# Reading a Binder Interface on a HicB Antitoxin

## The target and its site

The target is a type II toxin-antitoxin system HicB family antitoxin from Pasteurellaceae, possibly one domain of it. HicB proteins are the antitoxin partners of HicA toxins.

Target sequence: MRYYPLKVWQEDNVYLAILADEDNWFGITQADSLEQLAEMADDLLITAVEMKFEFNQPIPDPTEINENQPFARMSTLITAKVLLHNEMIKQRITKAELARKMDLKPQEVQRLLKPRCNTKIDTLSHAFQVLGKRLNLNLE

The site combines three surfaces. Helices offer Met40, Asp43, Leu44, Thr47, Ala48, Met51, Glu54 and Phe55. Strands offer Trp9, Glu11, Leu16, Ile18, Thr29 and Gln30. Loops add Asp12, Glu22, Phe26, Gly27, Ile28 and Gln57. It is largely greasy, with acids around it.

The binder is a minibinder that meets this site mainly through its helices 1 and 3.

Starting binder sequence: MEEEEKEEPFKNRKRANVIFHRLVIQLLKSGGNSEEDLEEFLSFIEEYFPPGEARHLARQVKKFFKKAR

This is the structural model for those sequences.
Amino acid sequence: MRYYPLKVWQEDNVYLAILADEDNWFGITQADSLEQLAEMADDLLITAVEMKFEFNQPIPDPTEINENQPFARMSTLITAKVLLHNEMIKQRITKAELARKMDLKPQEVQRLLKPRCNTKIDTLSHAFQVLGKRLNLNLE
Amino acid sequence: MEEEEKEEPFKNRKRANVIFHRLVIQLLKSGGNSEEDLEEFLSFIEEYFPPGEARHLARQVKKFFKKAR
């Protein structure tokens, strides 16, 4: 799981949020309550991730989150897909190449690299393995 | 256009962000980064998004166009 810092403020009767790392992220969202804003900010982050996937841009690491700073949440599944996406860019491996290495149809690899699609953890582990990487899990 | 914006913005906030990101991508793919294209995009932002979001999005788009040239 990853946490990305936000800037949150209020105008009139609405709360607004952006991703705090403005050099690497763009977009904004708003909501009528802080609870609803948290959900909208999580969606803003994942939408921005989808666009970086589409443009074959690496996903930046989160910057430091200060005390009491709000943050957007990236699920563990999406975090693993982000790591896979960035590793493919680093190794210059295409989706077609990954499909061949995994012995999967191209459509299966396309779904694997869609942040909002469900993917089995063993499939992700296999993807990292064929790239010469090991997916390790830790509890904190 | 104002009537459409007032009818839709608060129902579909998640959708508005998706639409904005896709429009930015489509503009970039078309090579449309001239000042005329920027002005059209800024006008669309002001008409489609609430004032607070529109101001911030306009600032982001201007910064992005400046970097892209």
């Amino acid at each position: 799981m990853r946490y990305y810092p936000l800037k949150v403020w209020q105008e009139d009767n609405v709360y607004l949020a952006i991703l705090a790392d403005e050099d690497n992220w763009f977009g904004i969202t708003q909501a009528d309550s802080l609870e609803q804003l948290a959900e909208m900010a999580d969606d803003l982050l994942i939408t921005a991730v989808e666009m970086k996937f589409e443009f074959n841009q690496p996903i930046p690491d989160p910057t430091e989150i200060n005390e009491n700073q709000p943050f957007a949440r990236m699920s563990t599944l999406i975090t693993a897909k982000v790591l896979l996406h960035n590793e493919m860019i680093k190794q210059r491996i295409t989706k077609a190449e990954l499909a061949r290495k995994m012995d999967l149809k191209p459509q299966e690899v396309q779904r694997l690299l869609k942040p909002r699609c469900n993917t089995k953890i063993d499939t992700l582990s296999h993807a990292f393995q064929v790239l010469g990487k090991r997916l390790n899990l830790n509890l904190e | 256009m104002e009537e459409e914006e007032k009818e839709e913005p608060f129902k579909n906030r998640k959708r508005a962000n998706v639409i904005f990101h896709r429009l930015v991508i489509q503009l970039l793919k078309s090579g449309g980064n001239s000042e005329e294209d920027l002005e059209e995009f800024l006008s669309f932002i002001e008409e489609y998004f609430p004032p607070g979001e529109a101001r911030h999005l306009a600032r982001q788009v201007k910064k992005f166009f400046k970097k892209a040239r």

Every structure and verdict here is a prediction model's view of the interface; nothing was measured in a lab. Each variant is judged against the parent sequence, the best design so far.

## Helices 1 and 3 around the Phe26 loop

Thinking about R13S, N17L, L28I and H56T together for the binder. Worth it?

Prediction: probably, yes; a gain in binding is expected, and all four mutations join the parent sequence. On helix 1, Arg13 lay against the target's Gln30 and Met40, while Ser13 has no lasting contact. Asn17 hydrogen-bonded to the backbone of the target's Ile28; Leu17 only grazes Gly27, Ile28, Leu44 and Thr47. Residue 28 loses a slight touch on Phe55. On helix 3, His56 covered the target's Ile18 and Ile28, and Thr56 keeps only Ile28. These thinner contacts do not explain the gain.

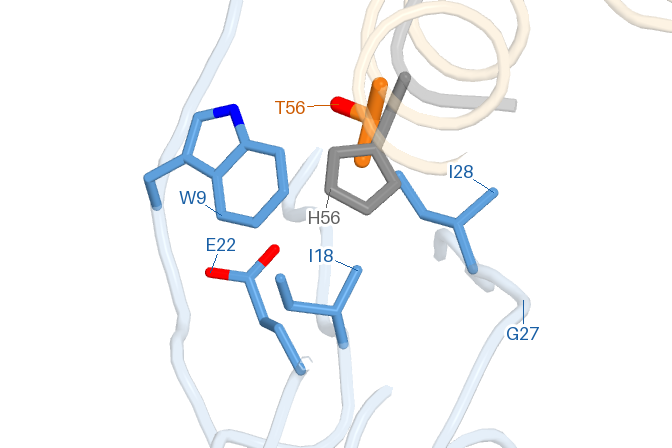
H56T up close, with the old side chain in gray, the new one in orange and the target's Trp9, Ile18, Glu22, Gly27 and Ile28 in blue. These views use one predicted model apiece and draw its polar contacts as dashes; some don't hold up in repeat predictions, and the text doesn't count them.

Will M1Y, F20H and F64M let the binder engage the target more strongly?

Prediction: no, less strongly, so the parent sequence stays. Residue 1, in a loop, touches nothing on the target before or after. Phe20 on helix 1 and Phe64 on helix 3 both lie against the target's Phe26, and His20 and Met64 still do. One possible reason is that Phe26 loses aromatic, greasy partners, but the three mutations cannot be separated.

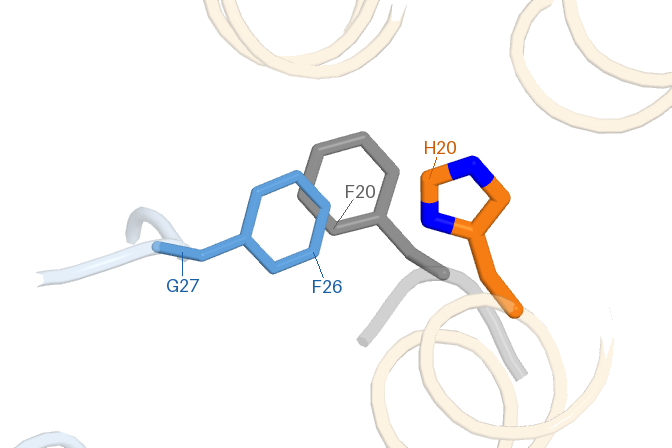
F20H up close, with the target's Phe26 and Gly27.

Could L57F give the binder a tighter hold on the target?

Prediction: no, a looser hold; Leu57 remains. In the parent sequence this helix 3 residue rests on the target's Gly27 and Ile28. The model does not settle on a placement for Phe57, so its new contacts are unknown. Phe is bulkier than Leu, and may simply be too large for this spot.

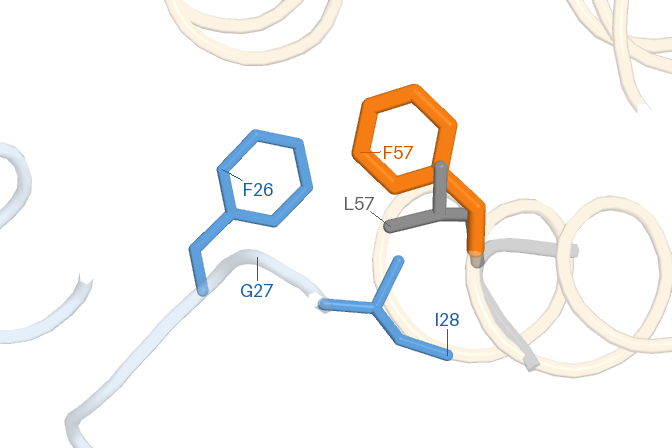
L57F up close, with the target's Phe26, Gly27 and Ile28.

## The charged end of helix 1 and its middle

How does the K14Y variant stack up against the parent sequence on binding?

Prediction: behind it, and Lys14 is kept. Lys14, on helix 1, forms a salt bridge with the target's Asp43, though the target's Arg116 sits close by with the same charge. Tyr14 hydrogen-bonds to Asp43 and Thr47 and lies against Asp43. The likely cost is charge: a neutral Tyr cannot replace the attraction between Lys and Asp.

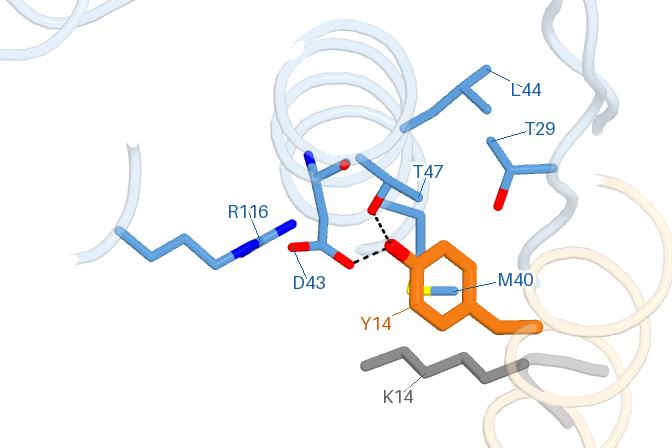
K14Y up close, the old binder laid onto the new pose, with the target's Thr29, Met40, Asp43, Leu44, Thr47 and Arg116.

Assess whether the V18E, H21M and Q60Y variant is likely to gain or lose affinity for the target.

Prediction: likely to lose affinity; none of the three is adopted. On helix 1, Val18 covers the target's Met51, and His21 covers Phe26 and Met51. On helix 3, Gln60 lies against Phe26 and hydrogen-bonds to the backbone of Gly27. The variant's pose is too uncertain to show what replaces these contacts. A charged Glu18 facing greasy Met51 is one plausible problem among the three changes.

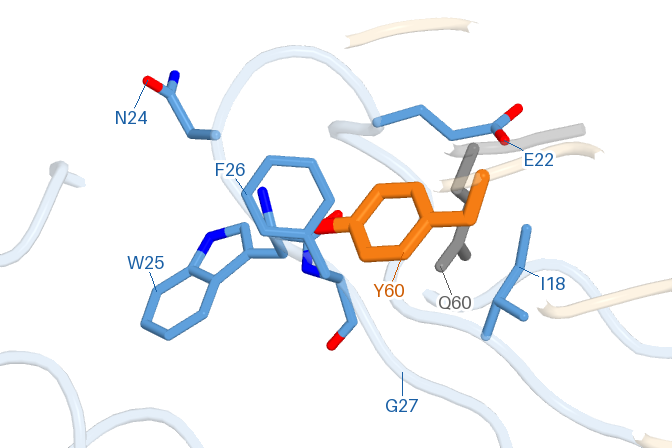
Q60Y up close, the variant laid onto the earlier design's pose, with the target's Ile18, Glu22, Asn24, Trp25, Phe26 and Gly27.

## Helix 3 along the strands

I would like to ask, if you don't mind, whether I28L, E53T and R55L are bad news for the binding of the binder.

Prediction: yes, bad news, and the parent sequence holds. Residue 28 has no lasting target contact either way. On helix 3, Glu53 lies against the target's Ile28 and Gln30, whereas Thr53 hydrogen-bonds to Gln30. Arg55 forms a salt bridge with the target's Glu11, and Leu55 leaves that acid unpaired. That lost charge pair may contribute, although the mutations came together.

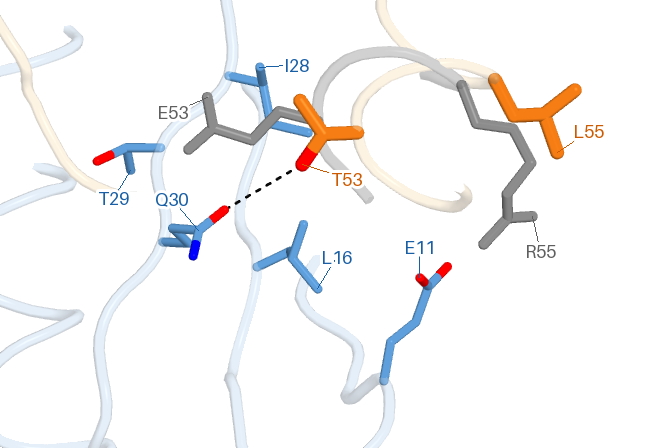
E53T and R55L up close, with the target's Glu11, Leu16, Ile28, Thr29 and Gln30.

Thinking about E53D, L57V, F64L and K67S for the binder. Worth it?

Prediction: probably not; binding is expected to fall a long way, and nothing changes in the parent sequence. All four residues are on helix 3. Glu53 meets the target's Ile28 and Gln30, Leu57 meets Gly27 and Ile28, Phe64 meets Phe26, and Lys67 pairs with the acid Asp23. No replacement is placed with confidence. Every new side chain is shorter or smaller, so lost reach is a reasonable guess, with no way to divide the blame.

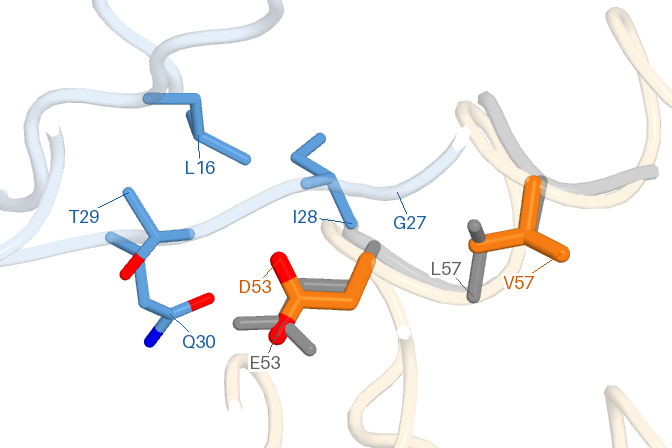
E53D and L57V up close, the variant laid onto the earlier design's pose, with the target's Leu16, Gly27, Ile28, Thr29 and Gln30.

## The helix 1 face and Gln60

Will V18M, H21F and Q60T let the binder engage the target more strongly?

Prediction: no, far less strongly; the parent sequence keeps Val18, His21 and Gln60. Val18 and His21 cover the target's Met51, His21 also reaches Phe26, and Gln60 holds the Gly27 backbone while touching Phe26. The new arrangement is unresolved. Two of the swaps bring greasy side chains to a greasy surface, so adding grease is evidently not enough here.

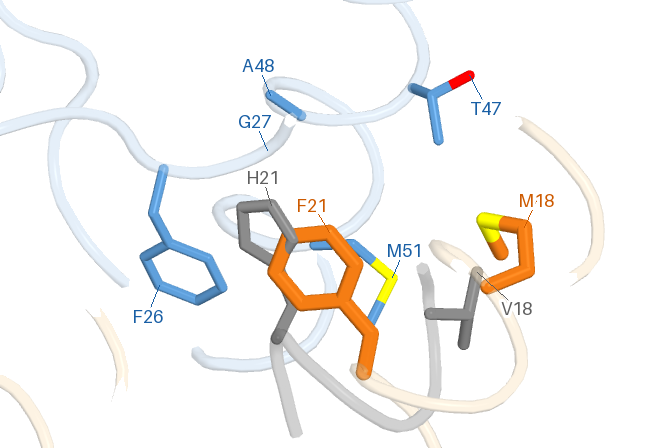
V18M and H21F up close, with the target's Phe26, Gly27, Thr47, Ala48 and Met51.

Could Q60S, on its own, give the binder a tighter hold on the target?

Prediction: no, a much looser hold, and Gln60 stays. This variant isolates the position. Gln60 lies against the target's Phe26 and hydrogen-bonds to the backbone of Gly27; the model gives no dependable position for Ser60. Ser is also polar but shorter, so it may fail to reach both partners.

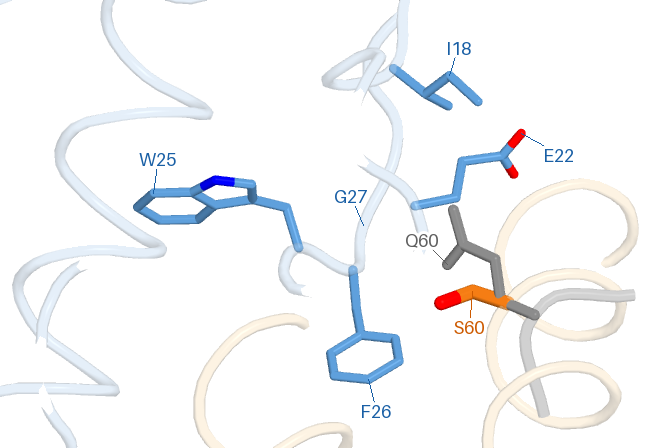
Q60S up close, the variant laid onto the earlier design's pose, with the target's Ile18, Glu22, Trp25, Phe26 and Gly27.

How does the V18R, I19E, R55E and T56I variant stack up against the parent sequence on binding?

Prediction: far behind it; all four mutations are dropped. Val18 covers the target's Met51, Ile19 has no lasting contact, Arg55 pairs with Glu11, and Thr56 lies against Ile28. The new contacts cannot be read with confidence. R55E would put an acid where a base faced the target's Glu11, and like charges repel. That is a likely contributor, not a proven one.

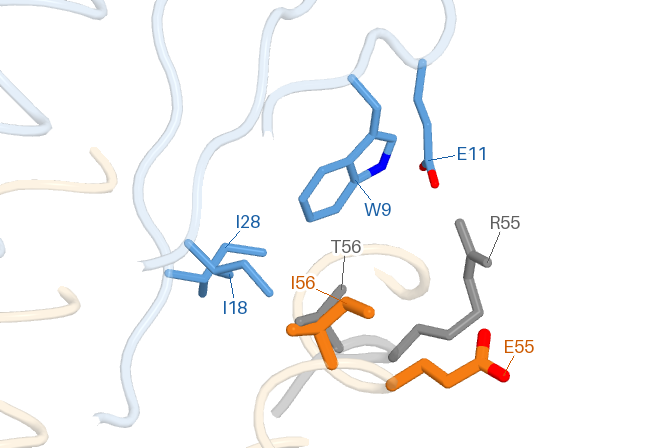
R55E and T56I up close, with the target's Trp9, Glu11, Ile18 and Ile28.

## Both helices revisited, position by position

Assess whether the E53R variant is likely to gain or lose affinity for the target.

Prediction: likely to lose affinity, so Glu53 remains. Glu53 lies against the target's Ile28 and Gln30. Arg53 covers Leu16 and Ile28 and hydrogen-bonds to Gln30. Elsewhere, binder residues Leu17, Arg22 and Lys29 gain contacts, while Val18 leaves Met51 and Leu57 leaves Gly27. The contacts look about as rich as before, and do not explain the fall.

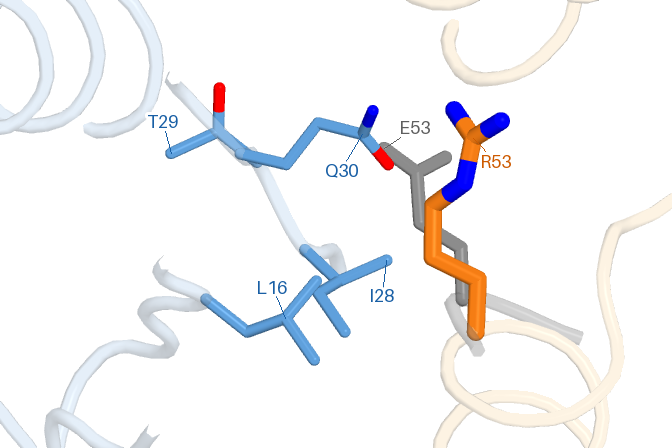
E53R up close, with the target's Leu16, Ile28, Thr29 and Gln30.

I would like to ask whether K14A, H21V and R59K are bad news for the binding of the binder.

Prediction: yes, bad news; the parent sequence is unchanged. Lys14 loses its salt bridge with the target's Asp43, as Ala14 touches nothing lasting. Arg59, on helix 3, pairs with the target's Glu22, and Lys59 does not. Val21 still covers Phe26 and Met51, as His21 did. Two lost charge pairs offer a sensible explanation, though not a way to rank the mutations.

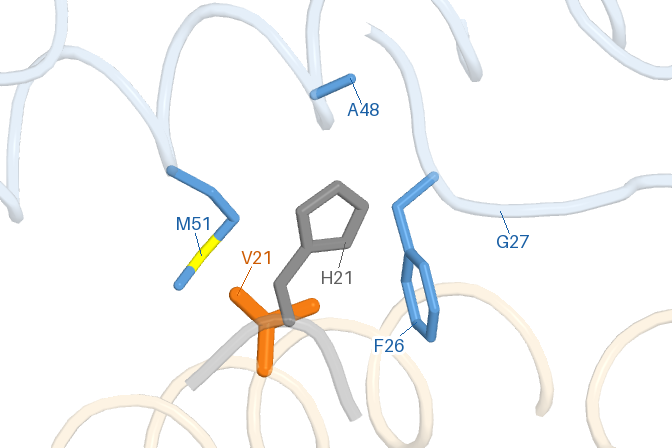
H21V up close, with the target's Phe26, Gly27, Ala48 and Met51.

Thinking about R55S alone for the binder. Worth it?

Prediction: probably not; binding is expected to fall, and Arg55 is retained. Arg55 forms a salt bridge with the target's Glu11, while Ser55 has no lasting contact. Lys14 gains contact with Asp43, which does not make up for it. With only one mutation, the missing opposite charge is the natural suspect.

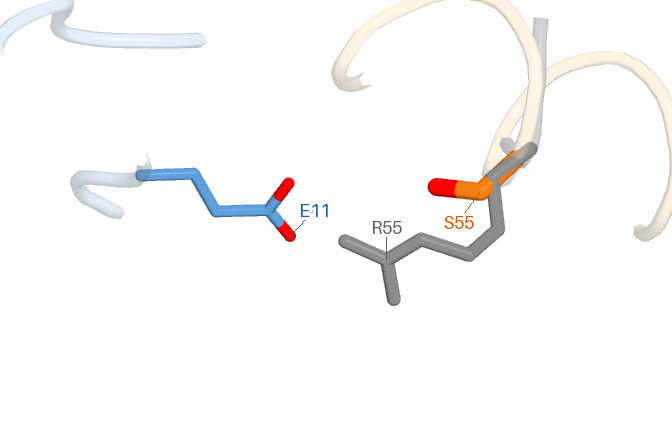
R55S up close, with the target's Glu11.

Will M1L, K14S and V18A let the binder engage the target more strongly?

Prediction: no, less strongly; the parent sequence carries on. Residue 1 again touches nothing. Lys14's salt bridge with the target's Asp43 becomes a hydrogen bond from Ser14, and Ala18 still reaches Met51. Leu57 trades Gly27 for Phe26. Ser carries no charge, so a weaker pull on Asp43 may matter, but Ala18 is also smaller than Val18.

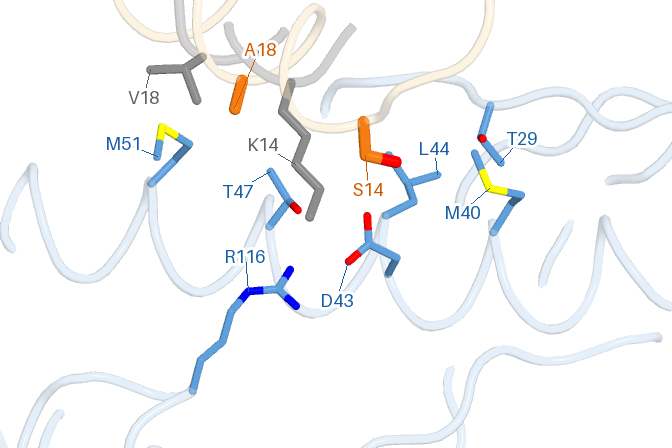
K14S and V18A up close, with the target's Thr29, Met40, Asp43, Leu44, Thr47, Met51 and Arg116.

## The far end of helix 3 and the Trp9 strand

Could F64E give the binder a tighter hold on the target?

Prediction: yes, a much tighter hold, and Glu64 enters the parent sequence. Phe64 lies against the target's Phe26, and so does Glu64. Around it, Leu17 and Leu57 now reach Phe26 and Gln60 reaches Gly27, while Val18 lets go of Met51 and Leu57 of Gly27. The single mutation earns the credit, but swapping grease for charge beside Phe26 is not an obvious improvement, and the contacts do not account for its size.

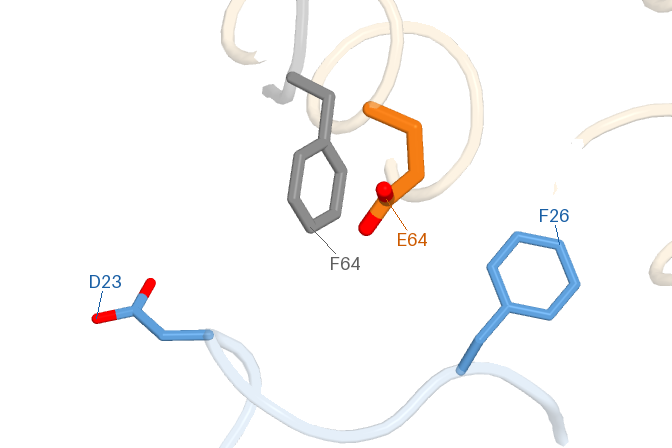
F64E up close, with the target's Asp23 and Phe26.

How does the F10P, T56W and A68H variant stack up against the parent sequence on binding?

Prediction: ahead of it; all three mutations are carried forward. Residues 10 and 68 have no lasting target contact before or after. Thr56 touches only the target's Ile28, whereas Trp56 spreads over Trp9, Ile18, Gly27 and Ile28. The pose also shifts: Lys14 hydrogen-bonds to the Met40 backbone and moves clear of Arg116, while Leu17 and Phe20 leave Phe26. A large aromatic side chain suits this greasy patch, a likely but unisolated reason.

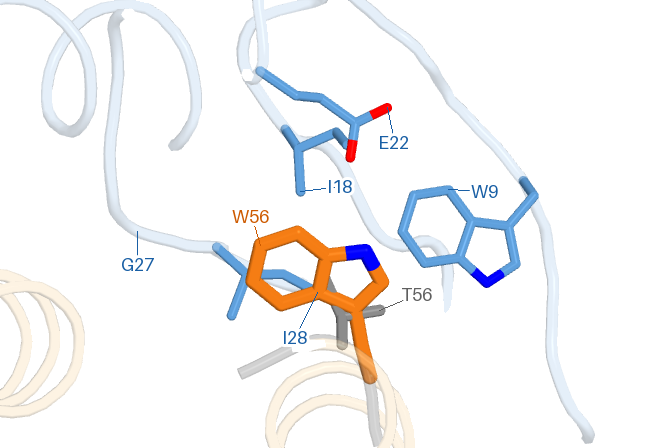
T56W up close, with the target's Trp9, Ile18, Glu22, Gly27 and Ile28.

Assess whether the V61A variant is likely to gain or lose affinity for the target.

Prediction: likely to lose a great deal of affinity, so Val61 stays. Neither Val61 nor Ala61, on helix 3, has lasting target contact. Yet the pose shifts: His21 loses its hydrogen bond to the backbone of the target's Gly27, and Arg22 leaves Phe26. Ala is smaller, so the binder's own packing may suffer, though the contacts cannot show that.

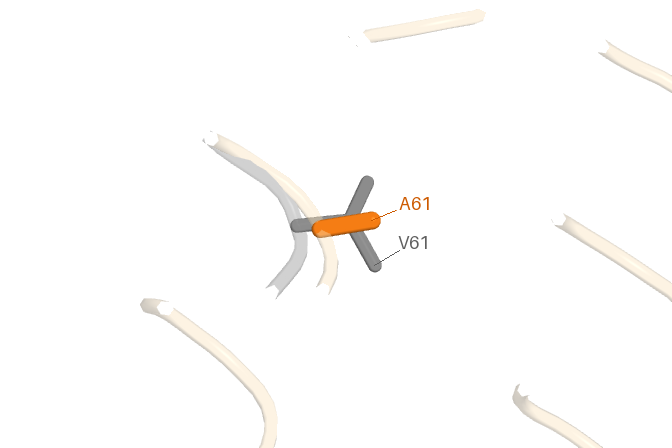
V61A up close, with no target residue near enough to be drawn.

I would like to ask, if I may, whether E53Q is bad news for the binding of the binder.

Prediction: yes, bad news; Glu53 is kept. Both side chains lie against the target's Ile28 and Gln30, but Glu53 hydrogen-bonds to the Gln30 backbone and Gln53 to Gln30 itself. The pose shifts too. Leu17, Trp56 and Leu57 gain Phe26, while Lys14 loses the Met40 backbone and Arg15 loses both Met51 and its salt bridge with Glu54. That lost charge pair may outweigh the added greasy contact.

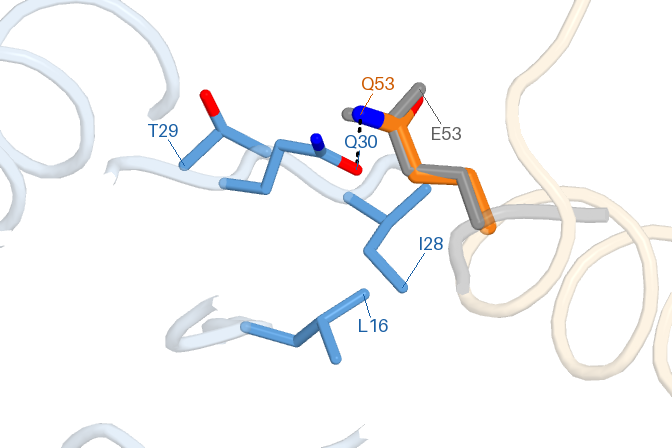
E53Q up close, with the target's Leu16, Ile28, Thr29 and Gln30.

## The final design

The overall best is the parent sequence carrying R13S, N17L, L28I, F64E, F10P and A68H, with Trp at position 56. It is predicted to bind far more strongly than the start.

Final binder sequence: MEEEEKEEPPKNSKRALVIFHRLVIQLIKSGGNSEEDLEEFLSFIEEYFPPGEARWLARQVKKEFKKHR

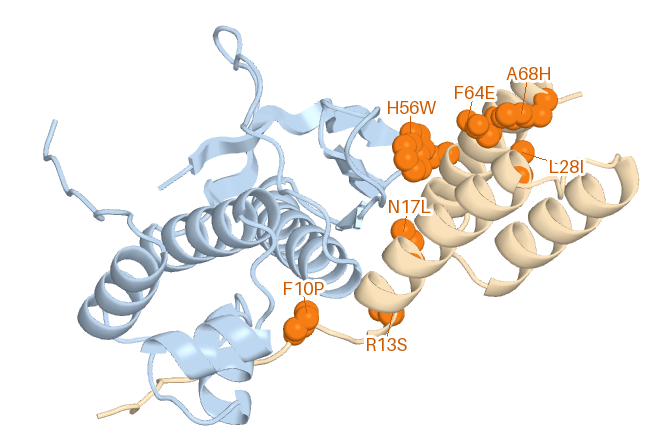
The whole final complex, with the target in pale blue, the binder in pale orange and the side chains that differ from the start as orange spheres.

## What this target wants from a binder

The predictions favor opposite charges facing the target's acids. Position 55 wants Arg for Glu11 and Asp12: Ser alone lowers predicted binding, and Leu and Glu fail in company. Position 14 wants Lys for Asp43; Tyr alone does worse, and Ala and Ser do no better within groups. Arg59 and Arg15 also pair with target acids in the final model, though Arg15 was never varied and Arg59 only alongside other changes.

Position 56 appears to want a broad aromatic side chain over Trp9, Ile18, Gly27 and Ile28. Trp arrived with two other mutations, so its share is uncertain. Position 57 favors Leu over the bulkier Phe.

Position 53 favors Glu beside Ile28 and Gln30, since Arg and Gln each fall short alone. Position 60 favors Gln, long and polar, near Phe26 and Gly27; shortening it to Ser is costly. Val18 and His21 are best left alone for now, as every variant touching them fell, always with other changes.

Two warnings remain. Grease is not always better: Glu64 beats Phe64 by a wide margin in prediction. And a residue without target contact can still matter, so avoid trimming Val61.